# Shaping a minibinder against a Chitinimonas DUF3617 protein

The surface covered by this binder is a patch of strands bordered by loops and short helical stretches, where hydrophobic side chains lie among lysine and arginine. It belongs to a DUF3617 domain-containing protein from Chitinimonas, and the sequence shown may be a single domain. All structures and outcomes here are computational predictions about the interface, not measurements.

Target sequence: MMHMLKINTMAGMVLLAGGLTAAQAAETLKVKPGLWQVDRTMELGAMPFPPKTVRYHGCIKPDDPEGVLAITGYGRPDVTNGCKIIDKAITTNSYQAKLLCQGEPPGPGVIDIKVNGDSLVSEVLVGERIPGSTRWISFKDESKYLGACPPPEKAS

Starting binder, 85 residues: MTEREKLLKEVVDKAFEKLGVDDEELAEKFFNYAKNDDWDNIYDPDPKKLAILNIIMYLQIIIDYYLEKGDVEKAKEEIKRFFKR

The binder meets the target mainly through its third helix and the preceding loop. Each step changes the parent, meaning the best design so far. Changes made together share one outcome, so their individual roles can only be inferred.

## Helix 3 and its approach

Step 1 is P47N+M57K. Binder Pro47 rests on target Val79, while Met57 lies against target Arg40, Met42, Lys52 and Val54. If these changes are introduced, binding is predicted to weaken greatly. Asn47 hydrogen-bonds to the target's Cys59 backbone, but Lys57 keeps only Val54 and the binder shifts. A positive charge probably sits poorly between the target's arginine and lysine.

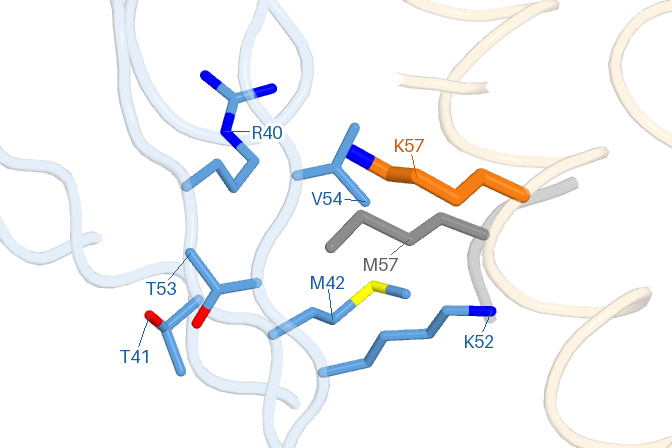
M57K near target Arg40, Met42, Lys52 and Val54, with the old side chain gray, the new one orange and target residues blue. Only one of the repeated predictions is pictured each time, with dashes for its possible hydrogen bonds; the description keeps to bonds found in a majority of the models.

Step 2 is Y33R+Y65I. Binder Tyr33 has no stable contact, and Tyr65 covers target Pro48 and Phe49. As far as predicted binding goes, the pair is strongly detrimental. In a shifted pose, Arg33 reaches the backbone of target Ser156 and Ile65 meets target Met47. Isoleucine may be a poor substitute for a broad ring against proline and phenylalanine.

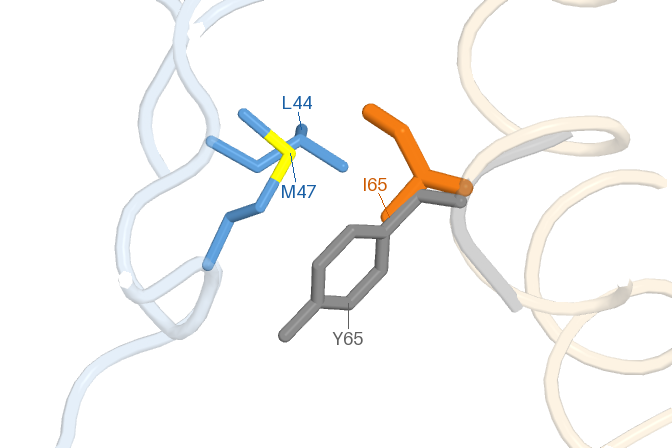
Y65I near target Leu44 and Met47, with the old binder laid onto the new pose.

Step 3 is I42L+L50M. Binder Ile42 touches target Tyr56 and pairs its backbone with His57; Leu50 contacts target Tyr56, Ile71, Thr72 and Gly73. Should both changes be made, recognition is expected to improve. Leu42 lies against target His57, Gly58 and Pro150, Met50 settles on Ala70 and Ile71, and binder Asn54 gains a hydrogen bond to the target's Gly73 backbone. The reshaped hydrophobic side chains may seat the binder better. This design becomes the parent.

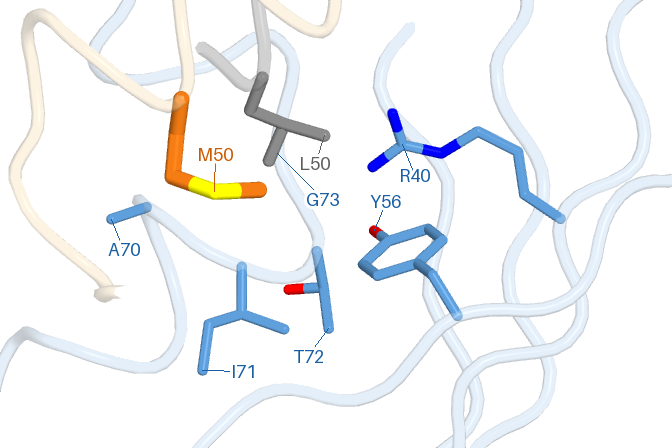
L50M among target Tyr56, Ala70, Ile71, Thr72 and Gly73.

Step 4 is P45S+P47W+K48I. Binder Pro45 contacts target Cys59 and Ile71, Pro47 contacts Arg76, and Lys48 grazes Val79. If the three are introduced, predicted binding stays about the same. Ser45 hydrogen-bonds to the target's Cys59 backbone, Trp47 covers Ala70 and Arg76, and Ile48 finds no lasting partner. These gains may be offset by the loss of binder Asn54's bond to Gly73. The parent is kept.

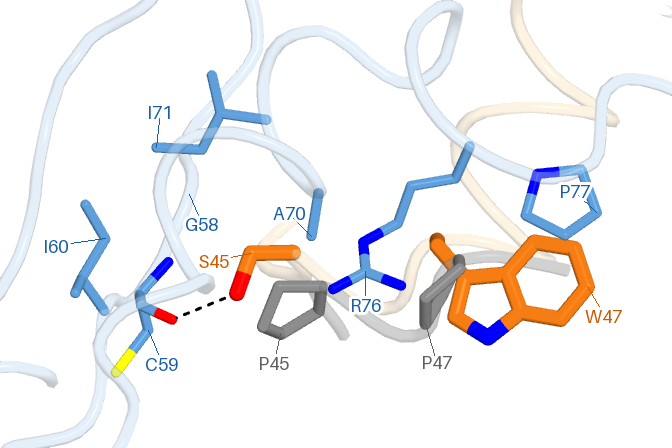
P45S+P47W near target Cys59, Ala70, Ile71 and Arg76.

Step 5 is N54Y+R81L. Binder Asn54 hydrogen-bonds to target Arg40 and the Gly73 backbone and touches Tyr74 and Phe139. Binder Arg81 forms a salt bridge with target Glu104, close to the like-charged Arg135. For modelled binding, the pair is detrimental. Tyr54 rests on target Gly75 and Phe139 without those hydrogen bonds, and Leu81 loses contact. Position 54 probably suits a small polar group better than a ring.

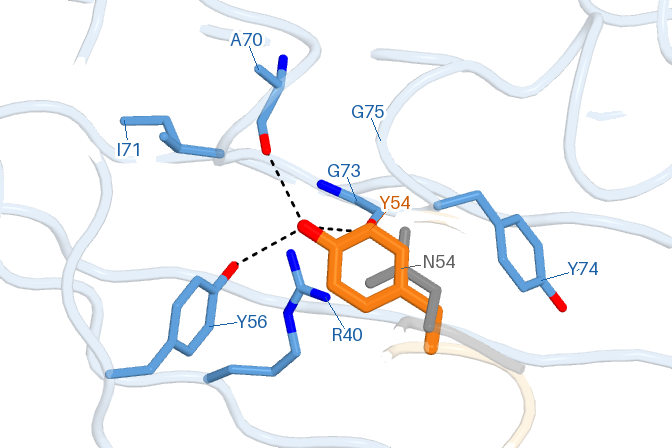
N54Y near target Arg40, Gly73, Tyr74 and Gly75.

## The binder loop and the target strand

Step 6 is D40I+L42A+Y65F. Binder Asp40 pairs its backbone with target Arg55 and hydrogen-bonds to His57. Leu42 contacts target His57, Gly58 and Pro150, and Tyr65 covers Pro48 and Phe49. Should these changes be made, predicted recognition deteriorates sharply. Phe65 keeps the ring contacts, but Ile40 loses the Arg55 pairing and Ala42 only brushes the strand. The pose moves and binder Asp37 loses its salt bridge to target Lys52, suggesting a loosened loop.

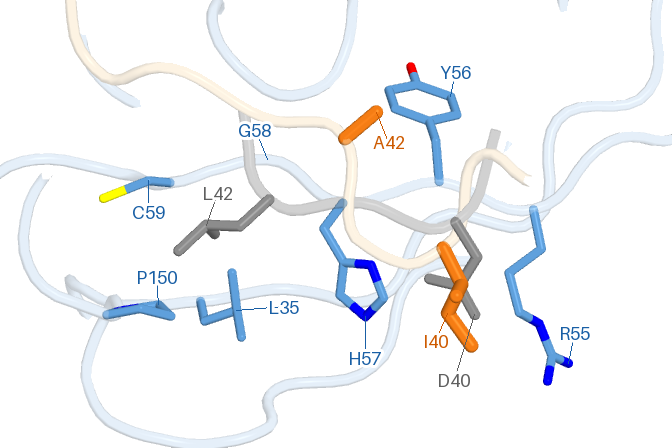
L42A+D40I near target Arg55, Tyr56, His57 and Gly58.

Step 7 is D37E+Q60N. Both binder residues engage target Lys52, Asp37 by a salt bridge and Gln60 by a hydrogen bond. If the pair is introduced, binding is expected to weaken greatly. Glu37 keeps the bridge, but the shorter Asn60 scarcely reaches the lysine. Binder Met57 also leaves target Val54, and Ile61 leaves Lys52, so side-chain length seems to matter here.

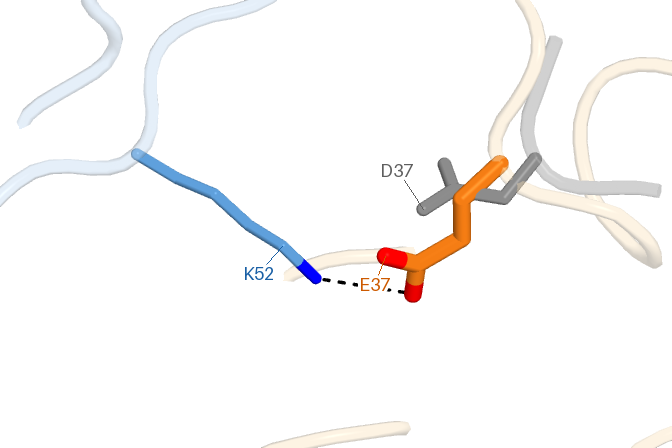
D37E beside target Lys52.

Step 8 is L42I+P45L. Binder Leu42 lies on target His57, Gly58 and Pro150, and Pro45 on Cys59 and Ile71. As far as computed binding goes, the combination is detrimental. Ile42 pairs its backbone with target His57 but gives up leucine's packing, while Leu45 meets Tyr56 instead. Branching next to the backbone may fit position 42 less well.

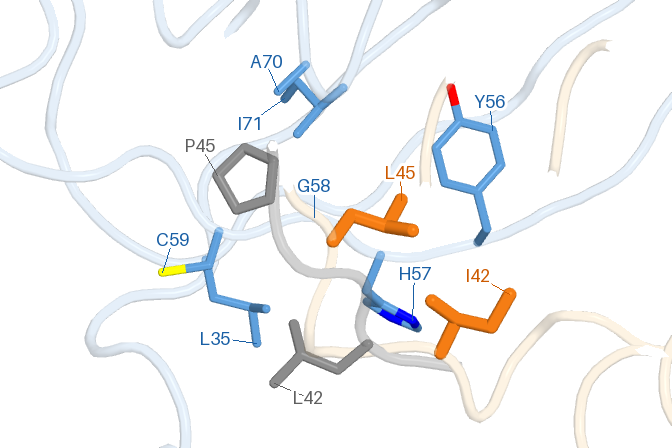
L42I+P45L near target Tyr56, His57, Cys59 and Ile71.

Step 9 is W39V+D40Q+A51T. Binder Trp39 rests on target Val54, Asp40 holds Arg55 and His57, and Ala51 touches Thr80. Should all three be made, recognition is predicted to deteriorate markedly. Thr51 keeps its contact, but Val39 only skims the strand and Gln40 retains just a hydrogen bond to target His57. Losing the large ring, the negative charge or both is the likely cost.

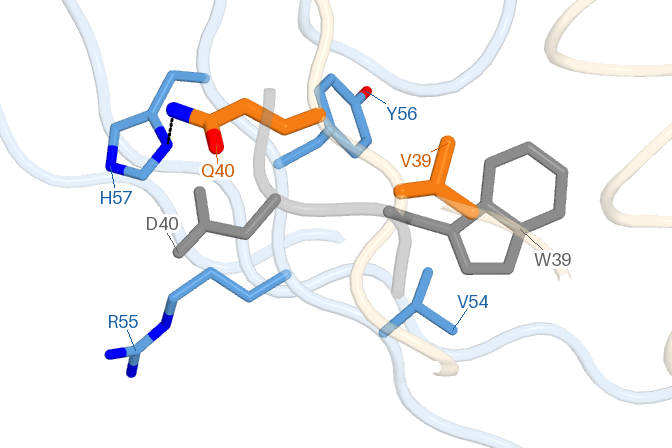
W39V+D40Q along target Val54, Arg55, Tyr56 and His57.

Step 10 is D40E+Y43P. Binder Asp40 engages target Arg55 and His57, while Tyr43 touches Tyr56 and pairs its backbone with His57. If these are introduced, modelled binding stays about the same, and the parent remains. The pose shifts and Pro43 makes no stable contact. Glu40 loses the backbone pairing yet still touches target Arg55 and bonds to His57, so keeping an acid near the arginine may be what counts.

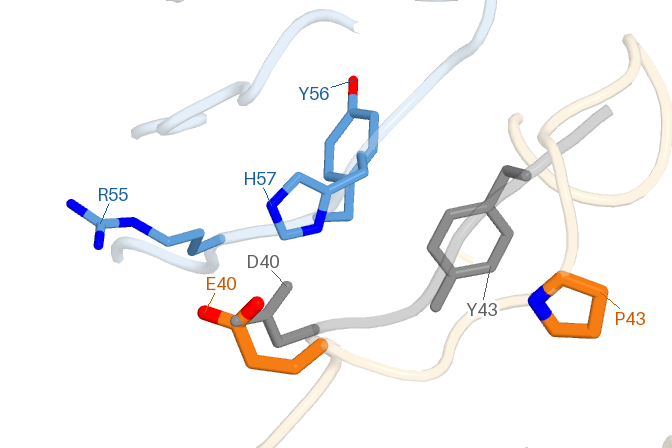
D40E+Y43P near target Arg55, Tyr56 and His57.

Step 11 is D40P+I55A+I62M. Binder Asp40 binds the same strand, Ile55 grazes target Thr80, and Ile62 lies on Leu44 and Phe49. For predicted binding, the set is strongly detrimental. No reliable placement of the binder emerges, so new contacts cannot be read. Proline lacks both a charge and a backbone NH, which may contribute.

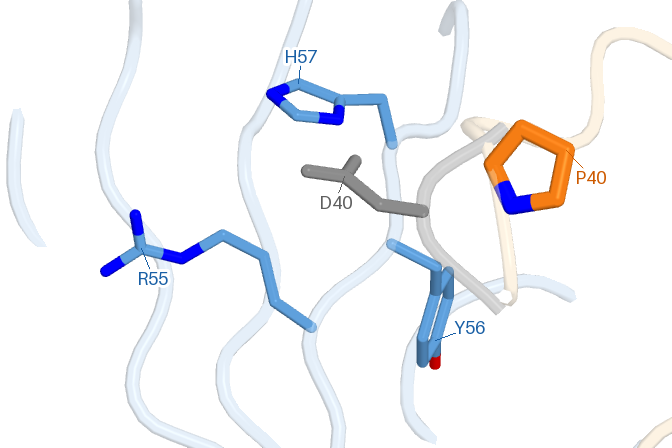
D40P near target Arg55, Tyr56 and His57, with the variant laid onto the parent's pose.

## The middle of helix 3 and its flanks

Step 12 is P45D+M57H+Y66F. Binder Pro45 contacts target Cys59 and Ile71, Met57 contacts Met42, Val54 and Tyr56, and Tyr66 contacts Phe49. Should these changes be made, recognition is expected to deteriorate greatly. His57 of the binder keeps target Met42 and Val54 but loses Tyr56, while Asp45 and Phe66 make only glancing contacts. As with lysine, a polar replacement seems less suited to position 57 than flexible, nonpolar methionine.

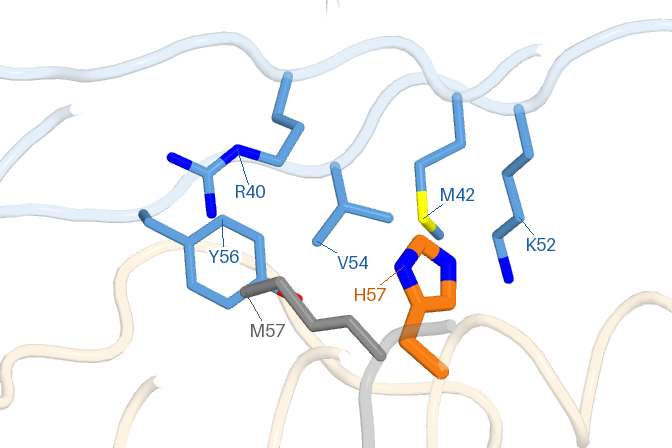
M57H near target Met42, Val54 and Tyr56.

Step 13 is L19E+L53F+R81E. Binder Leu19 grazes target Val79, Leu53 has no stable contact, and Arg81 bridges to Glu104 near Arg135. If the three are introduced, binding is predicted to improve. Phe53 reaches target Arg40, Val54 and Tyr56, plausibly filling space that leucine leaves open. Neither glutamate holds a contact, but binder Arg85 takes over the bridge to target Glu104, and Asn54 switches its backbone partner from Gly73 to Tyr74. This design becomes the parent.

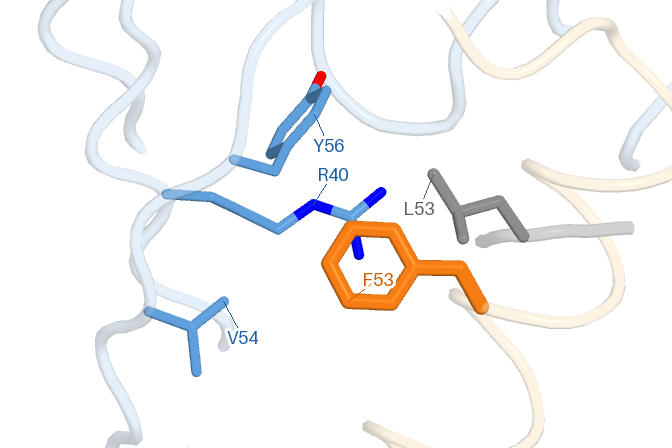
L53F against target Arg40, Val54 and Tyr56.

Step 14 is M50L+N54D. Binder Met50 now rests on target Tyr56, and Asn54 hydrogen-bonds to Arg40 and the Tyr74 backbone. As far as predicted binding goes, the pair is detrimental. Leu50 keeps its contact and Asp54 forms a salt bridge with target Arg40, but the Tyr74 bond disappears, as does binder Phe53's contact with Arg40. An amide can donate and accept hydrogen bonds, which may outweigh the new charge pair.

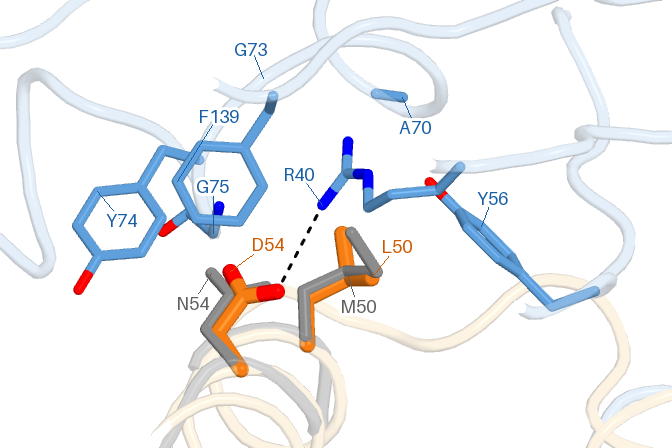
N54D+M50L near target Arg40, Tyr56, Tyr74 and Phe139.

## Contacts around the interface rim

Step 15 is L42V+P47L+Y66H. Binder Leu42 now touches target Tyr56 and pairs with the His57 backbone; Pro47 contacts Arg76 and Val79, and Tyr66 contacts Phe49. Should these be made, modelled recognition deteriorates sharply. Val42 keeps only the backbone pairing, Leu47 just brushes target Gly75, and His66 loses contact. Packing lost at both ends probably explains the shifted pose.

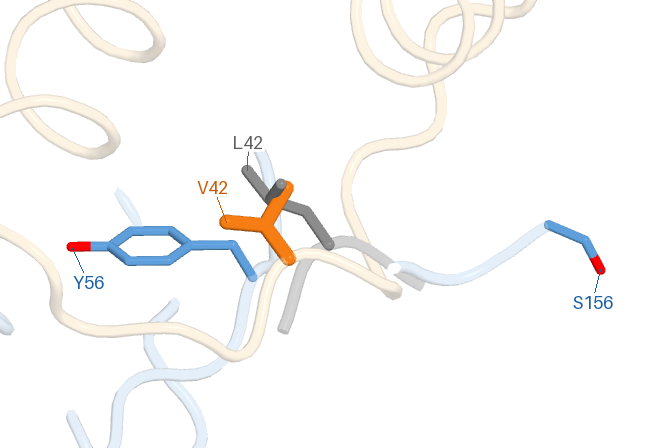
L42V with target Tyr56 and Ser156.

Step 16 is D40I+R85Y. Binder Asp40 makes backbone bonds with target Arg55 and His57, and Arg85 bridges to Glu104. If both are introduced, binding is expected to weaken greatly. Ile40 still pairs with the strand, but Tyr85 has no stable partner, and binder Trp39, Tyr43 and Asp44 lose contacts as the loop rearranges. Backbone pairing apparently cannot make up for removing these charges.

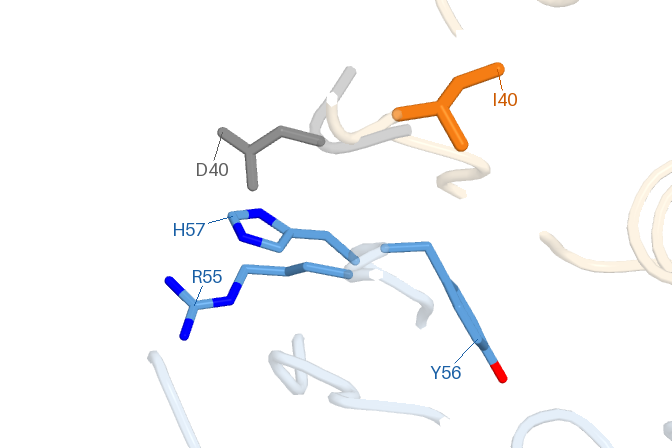
D40I along target Arg55, Tyr56 and His57.

Step 17 is N54L+Y58F+I62D. Binder Asn54 bonds to target Arg40 and Tyr74, Tyr58 lies on Leu44 and Ile137, and Ile62 on Leu44 and Phe49. For computed binding, the set is strongly detrimental, and the binder cannot be placed reliably. Plausible causes are the loss of the amide and a charge facing a hydrophobic patch.

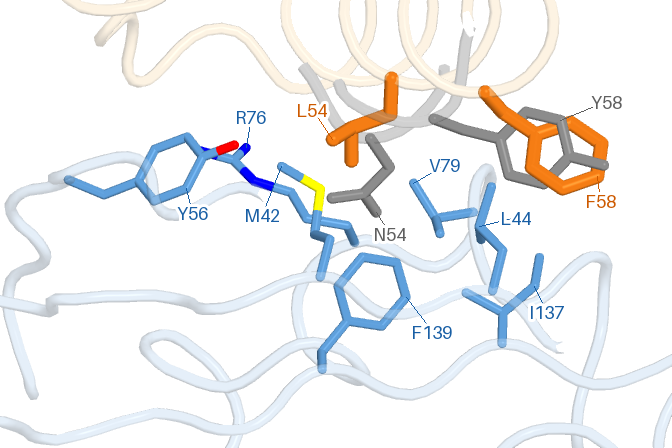
N54L+Y58F near target Met42, Leu44, Ile137 and Phe139.

## The assembled interface

The best design comes from step 13 and carries L19E+I42L+L50M+L53F+R81E. Its interface is modelled with confidence, and it is predicted to bind far better than the start.

Final binder: MTEREKLLKEVVDKAFEKEGVDDEELAEKFFNYAKNDDWDNLYDPDPKKMAIFNIIMYLQIIIDYYLEKGDVEKAKEEIKEFFKR

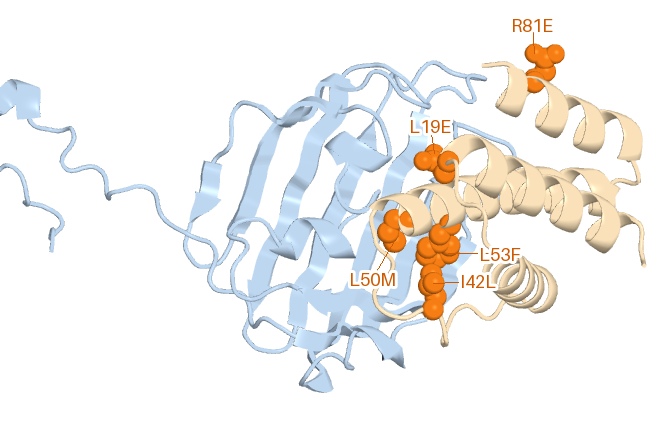
The final complex, with the target pale blue, the binder pale orange and side chains that differ from the start as orange spheres.

The predictions favor a largely hydrophobic face on helix 3. Binder Met50, Phe53 and Met57 cover the region around target Arg40, Val54 and Tyr56, while Tyr58, Ile61, Ile62, Tyr65 and Tyr66 cover the patch around Leu44 and Phe49. Among them, position 54 appears to need a small neutral amide, to bond with target Arg40 and the nearby loop backbone.

In the binder loop, they favor backbone pairing with target Arg55 and His57, a large ring at 39, an acid at 40 and leucine at 42. Binder Asp37 and Gln60 attend target Lys52, and Arg85 meets Glu104. There is some latitude at binder positions 43, 45, 47 and 48, though it depends on the replacement.

The predictions argue against polar or charged residues at binder positions 57 and 62, loss of the acid at 40, smaller or beta-branched residues at 42, and removal of the rings at 39 and 65. No change is tested alone, so each preference is an inference from combinations.